Engineer: The target is a rhamnan synthesis F family protein from Brachyspira.

Target sequence: MKRLAIFAGYDKDNIIDDYVVYYIKELKKVADIVYVCNCNMLESELDKISSYCIHIINGRHGEYDFGSYKRGFIYVRNNKIIFDYDYLLLCNDSNFGPFIPFENMF

Starting nanobody: QVQLVESGGGLVQAGGSLRLSCAASGATSSIKVTTWFRQAPGKEREFVAAVFGMFGLTTYLPSVKGRFTISRDNAKNTVYLQMSSLKPEDTAVYYCGGDNGLVISLRPDQDYWGQGTQVTVSS

Here is the predicted structure of the unmutated complex.
Amino acid sequence: MKRLAIFAGYDKDNIIDDYVVYYIKELKKVADIVYVCNCNMLESELDKISSYCIHIINGRHGEYDFGSYKRGFIYVRNNKIIFDYDYLLLCNDSNFGPFIPFENMF
Amino acid sequence: QVQLVESGGGLVQAGGSLRLSCAASGATSSIKVTTWFRQAPGKEREFVAAVFGMFGLTTYLPSVKGRFTISRDNAKNTVYLQMSSLKPEDTAVYYCGGDNGLVISLRPDQDYWGQGTQVTVSS
Repeated sequence: MKRLAIFAGYDKDNIIDDYVVYYIKELKKVADIVYVCNCNMLESELDKISSYCIHIINGRHGEYDFGSYKRGFIYVRNNKIIFDYDYLLLCNDSNFGPFIPFENMF
Repeated sequence: QVQLVESGGGLVQAGGSLRLSCAASGATSSIKVTTWFRQAPGKEREFVAAVFGMFGLTTYLPSVKGRFTISRDNAKNTVYLQMSSLKPEDTAVYYCGGDNGLVISLRPDQDYWGQGTQVTVSS
């Protein structure tokens, strides 16, 4: 089973909270990750998660999580990698939650 | 409870067109992604096209891209597959499946399935 996660990121202060770093670390155990910000995330903050992601799209687009999922989907479709996967997960820091191990969810 | 019912199949000449419908009833708000699969005799079900209702985004099996168009009418809870330039190799039973939107399957293991509609393309 191969899973691709599109993670919608946002922070009003352009940082990646420790909670989000934990979420991404756990998510990487079960999926490849495309992280898409809706903010101008600091490069030093992106470094906290870059080793867990196959691609990062940074920059405010103003369309909330919908816009992030859209941009991540377009990236993987245009780069012809979507069919390398069995499942596509649409994630943010609120859904699927890091309250249980991801490997137990799947 | 969700029911999916496919319709619009039939016999058509090569180069012709058909429009398939996938009508959803019941707790339809639980379906966020609708996917068409097809199964030719002696073959496994294969992905054809999907529409992400919230995004208006679509994806297609490469062999049908440019010939098939998937669309959604939210008011009717119906997803369409417009098939054009049909070829004999498109002959199959076409199934629609539905997913609840957080996990989208590109495999034939959706949460909800219809009964299928036969498409036969004669040469």

Analyst: All structures and effects on binding here are computed estimates, untested by experiment.

Engineer: The first design is T59S/S105D. Binder T59 in CDR2 touches target F73, and S105 in CDR3 touches target Y87. Stronger binder, weaker binder, or no change?

Analyst: A far weaker binder, by prediction. No reliable bound arrangement emerges, and neither change can be blamed alone.

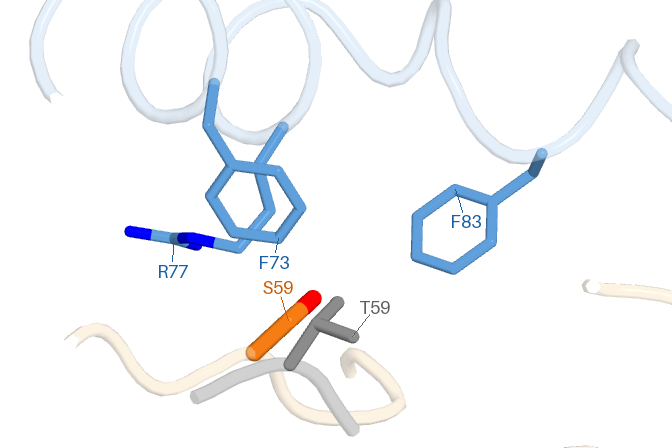
T59S near target F73, R77 and F83, with the old side chain gray, the new one orange and target residues blue. Throughout, dashed lines are the polar contacts of just the one model drawn; the text counts only contacts that most of the models share.

Engineer: Binder F52 rests against target F73 and L88, while binder L102 touches target F96 and pairs backbones with L90. Would F52W/L102G lose grip?

Analyst: Yes, its predicted grip loosens greatly. It finds no convincing placement. Added bulk at 52 or a more flexible backbone at 102 could be responsible.

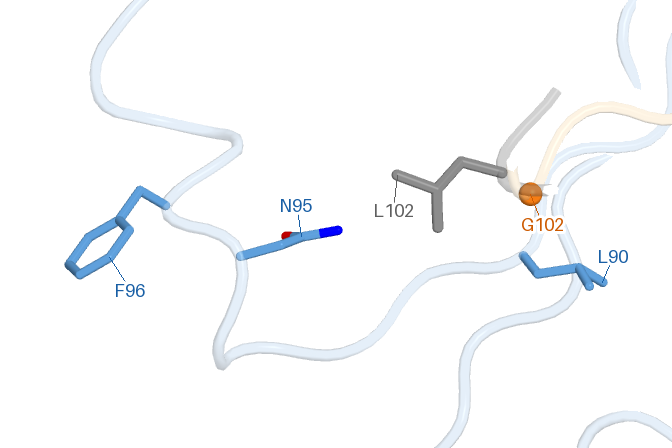
L102G near target L90, N95 and F96.

Engineer: S29 in CDR1 has no lasting contact. L106 in CDR3 touches target I82 and pairs backbones with D86. Would S29F/L106R bind weaker or stronger than the start?

Analyst: Stronger, the prediction says, making it the running best. F29 stays unengaged. R106 keeps the pairing, lies against target F83 and hydrogen-bonds to Y85's backbone. That may outweigh contacts lost by binder F47, T58 and T59, though the changes aren't separated.

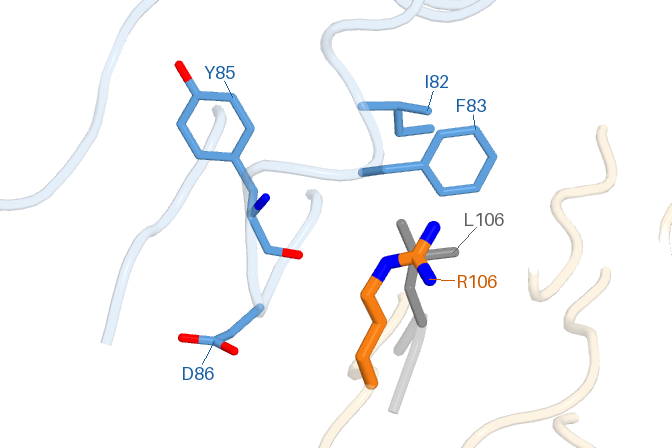
L106R near target I82, F83, Y85 and D86.

Engineer: Binder I104 pairs backbones with target L88. How would you characterise I104T?

Analyst: Unfavourable: predicted binding suffers badly, with no dependable complex. Threonine could make the same backbone bond, so perhaps a smaller, polar side chain suits this hydrophobic strand poorly.

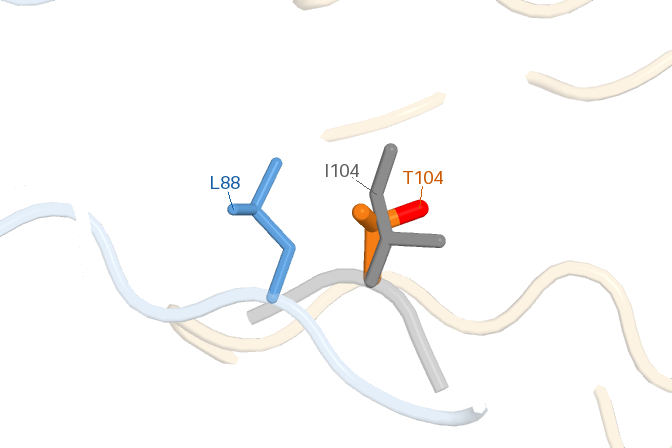
I104T beside target L88.

Engineer: Binder F55 touches target F66 and L90, and binder R106 engages target F83, Y85 and D86. Is F55L/R106L stronger, weaker or unchanged?

Analyst: Weaker, as modelled. L55 reaches only target F66. L106 regains target I82, and binder F47, T58 and T59 recover their contacts. But leucine's side chain cannot hydrogen-bond to target Y85, which may be the cost.

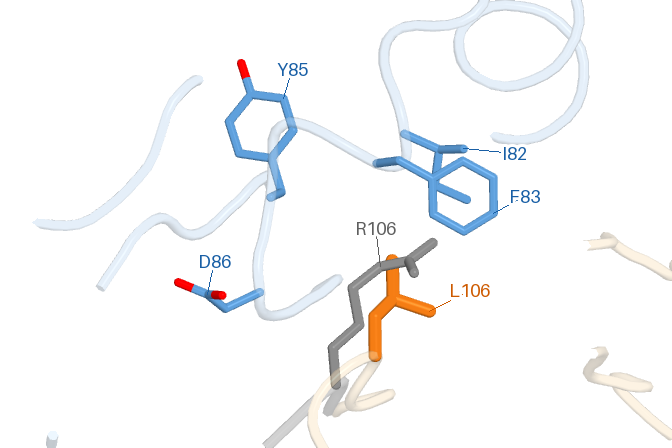
R106L near target I82, F83, Y85 and D86.

Engineer: Binder M54 has no regular partner, and binder S105 meets target Y87. Would M54I/S105Y loosen the hold?

Analyst: Yes, the expected hold is much looser. With no trustworthy complex, contacts can't explain why.

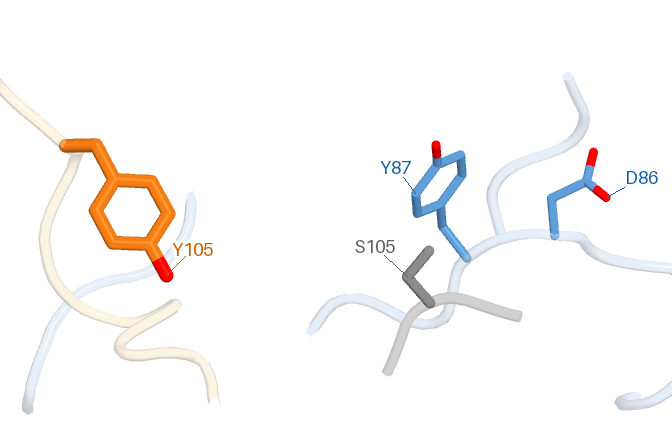
S105Y overlaid on the earlier design's pose, near target D86 and Y87.

Engineer: L57 in CDR2 lies against the target's helix at K70 and F73. Is L57I weaker or stronger than the running best?

Analyst: Most likely weaker, by prediction. I57 keeps target F73 but trades K70 for Y69. Branching closer to the backbone may fit this helix less well.

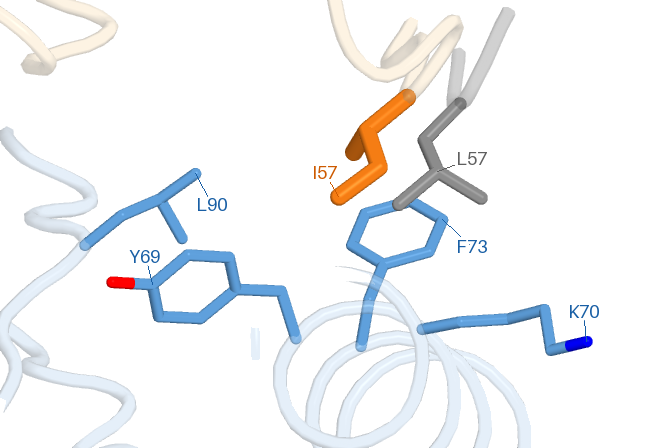
L57I near target Y69, K70, F73 and L90.

Engineer: Binder F52 now touches target L88 and L90, with binder L57 still on target K70 and F73. What is the effect of F52I/L57S?

Analyst: Very unfavourable for computed binding. Both new residues touch only target F73. Binder F55 shifts from target F66 and L90 to K70 and F73, while binder M54 takes over F66. The smaller pair seems to cost CDR2 its reach onto the strand.

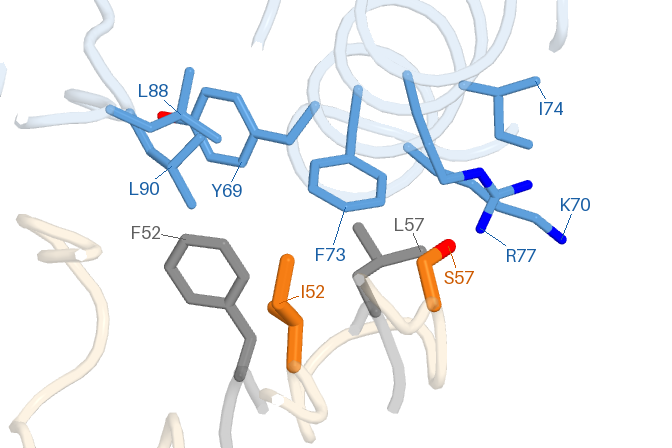
F52I/L57S near target Y69, K70, F73, L88 and L90.

Engineer: S105E alone replaces the binder serine against target Y87. Which bin: stronger, weaker or no change?

Analyst: Predicted far weaker, without a credible docked arrangement. Aspartate and tyrosine also appeared in poor designs, so space may be tight. Repulsion from target D86 could add to glutamate's penalty.

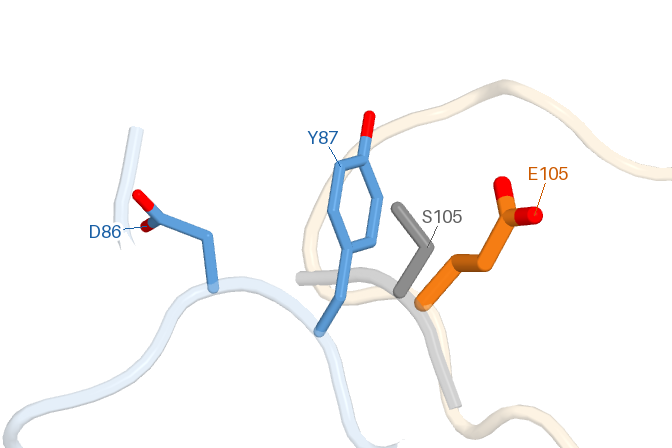
S105E beside target D86 and Y87.

Engineer: F55L alone removes the binder ring touching target F66 and L90. Would it lose grip?

Analyst: No, its modelled grip stays about the same, and the running best keeps F55. L55 holds only target F66, which apparently suffices. That points to R106L as the liability in F55L/R106L.

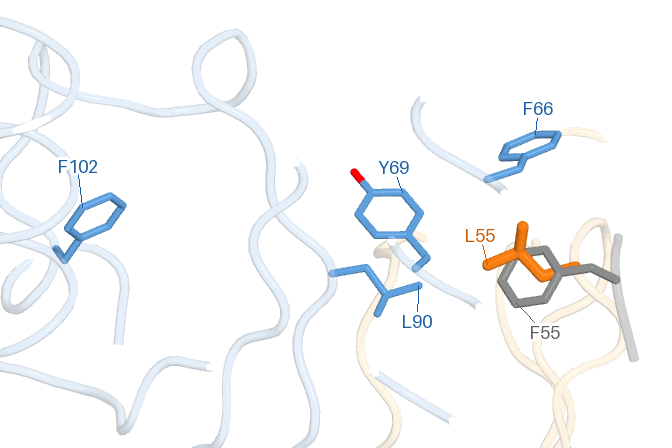
F55L near target F66, Y69, L90 and F102.

Engineer: D99 and G101 in CDR3 make no consistent contact. Would D99K/G101A bind weaker or stronger?

Analyst: Stronger is the prediction, and both changes carry forward. K99 hydrogen-bonds to target F106's backbone, A101 grazes target M105, and binder V103 gains target L88 and F106. Lysine's reach and alanine's stiffness might both help seat the loop, but their shares are unknown.

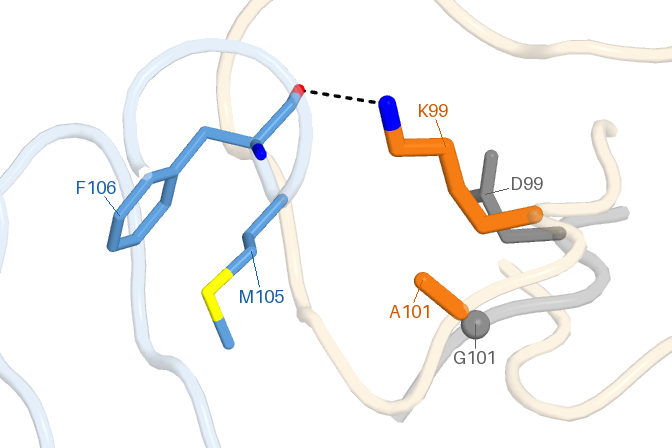
D99K/G101A near target M105 and F106.

Engineer: Binder F52 now sits against target F73, L88 and L90, and binder S105 against target Y87. Characterise F52L/S105F.

Analyst: Unfavourable: expected binding falls steeply, and no clear binding mode remains. Losing the ring at 52 and crowding 105 are both plausible causes.

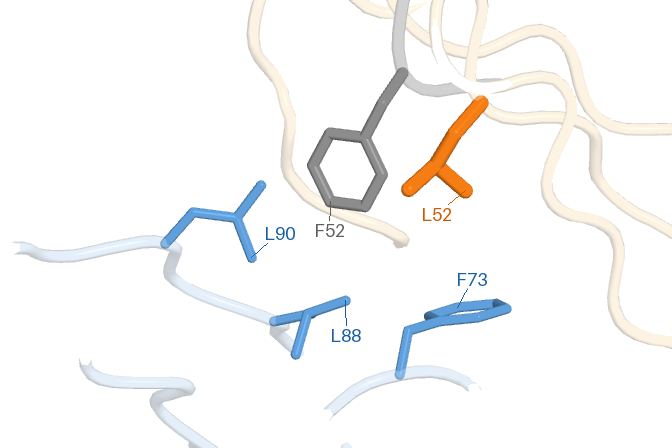
F52L near target F73, L88 and L90.

Engineer: In this running best, binder F55 touches target F66, Y69 and L90. Is F55L here stronger, weaker or no change?

Analyst: Essentially no predicted change, so F55 stays. Leucine again keeps only target F66, suggesting the ring's other contacts add little.

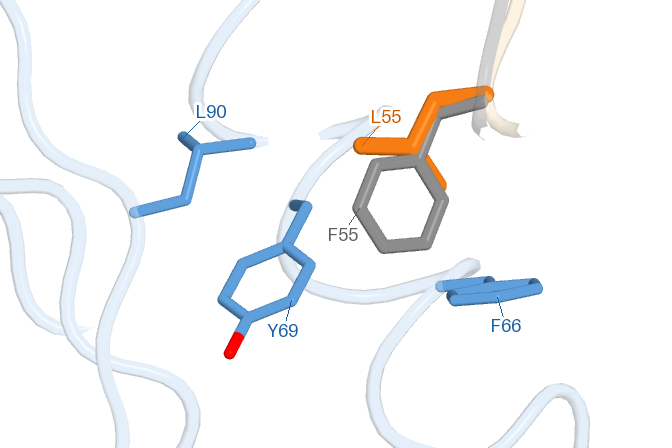
F55L near target F66, Y69 and L90.

Engineer: G53 in CDR2 has no stable target contact. Would G53N lose grip?

Analyst: No, its computed grip tightens, and it becomes the running best. N53 has no stable partner on the target either, so contacts don't explain the gain.

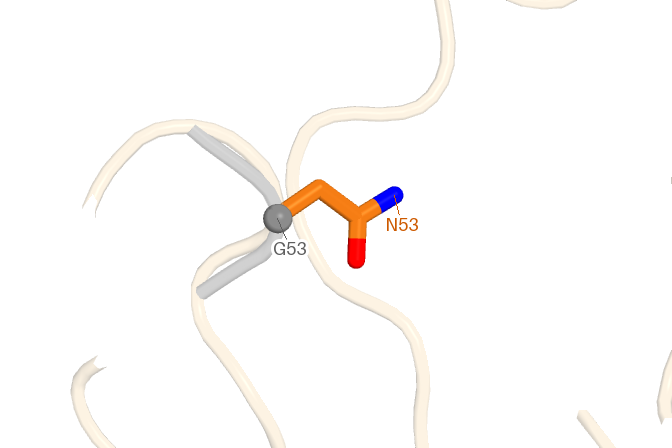
G53N, with no target residue close enough to draw.

Engineer: Binder A101 brushes target M105, and binder I104 pairs backbones with target L88. Is A101D/I104V weaker or stronger?

Analyst: Weaker, going by the prediction. V104 keeps the pairing, but D101 makes no lasting contact. Binder K99 loses its bond to target F106, and binder V103 leaves target L88 and F106. Either the new charge or the shorter side chain may unsettle the loop.

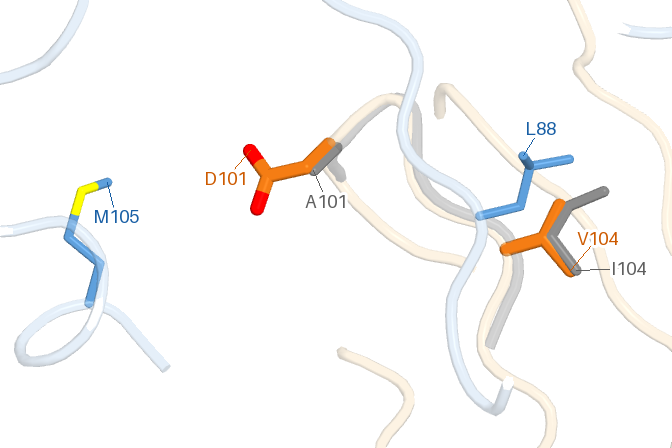
A101D/I104V near target L88 and M105.

Engineer: Binder L102 pairs backbones with target L90, and binder S105 touches target Y87. What effect does L102R/S105Y have?

Analyst: A strongly unfavourable one on predicted binding. R102 keeps the pairing, leans on target L90 and hydrogen-bonds to Y69, while Y105 still meets target Y87. However, binder R107 loses its contact with Y87, and binder D109 and K99 lose their hydrogen bonds. Tyrosine may displace its neighbours, though arginine could contribute.

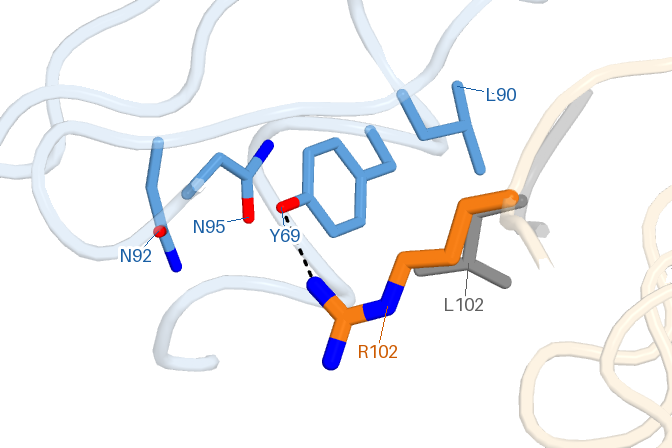
L102R near target Y69, L90, N92 and N95.

Engineer: Which design is best overall?

Analyst: The one carrying S29F/G53N/D99K/G101A/L106R, predicted to bind far better than the start, with a confidently modelled interface.

Final sequence: QVQLVESGGGLVQAGGSLRLSCAASGATFSIKVTTWFRQAPGKEREFVAAVFNMFGLTTYLPSVKGRFTISRDNAKNTVYLQMSSLKPEDTAVYYCGGKNALVISRRPDQDYWGQGTQVTVSS

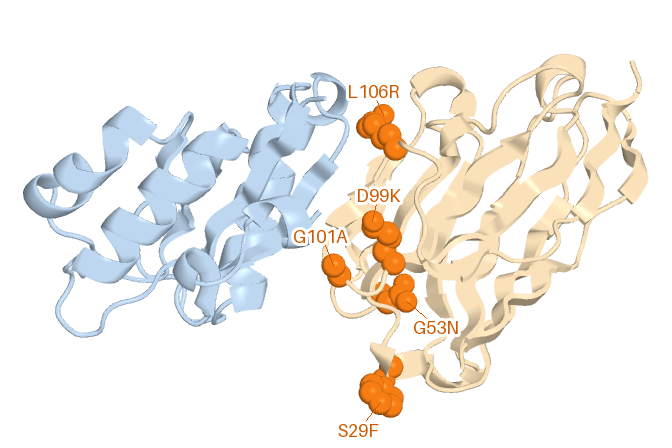
The final complex, with the target pale blue, the binder pale orange and side chains that differ from the start as orange spheres.

Engineer: What does this target want from a binder?

Analyst: The predictions favour a CDR3 running along the target's strand, with binder 102, 104 and 106 pairing backbones with target L90, L88 and D86. That binder stretch carries hydrophobic L102, V103 and I104, a small serine at 105, and an arginine at 106 that reaches target Y85's backbone. Binder R107 and D109 engage target Y87, and the binder pair K99 and A101 extends contact to target F106 and M105.

In CDR2, they favour F52 and L57 against the hydrophobic patch around target F73. Binder 55 accepts phenylalanine or leucine against target F66, and binder N53 helps for unexplained reasons.

They argue against I104T, S105E and L57I. Other larger residues at binder 105, and replacements for F52 or L102, also look risky, although that evidence comes only from paired changes.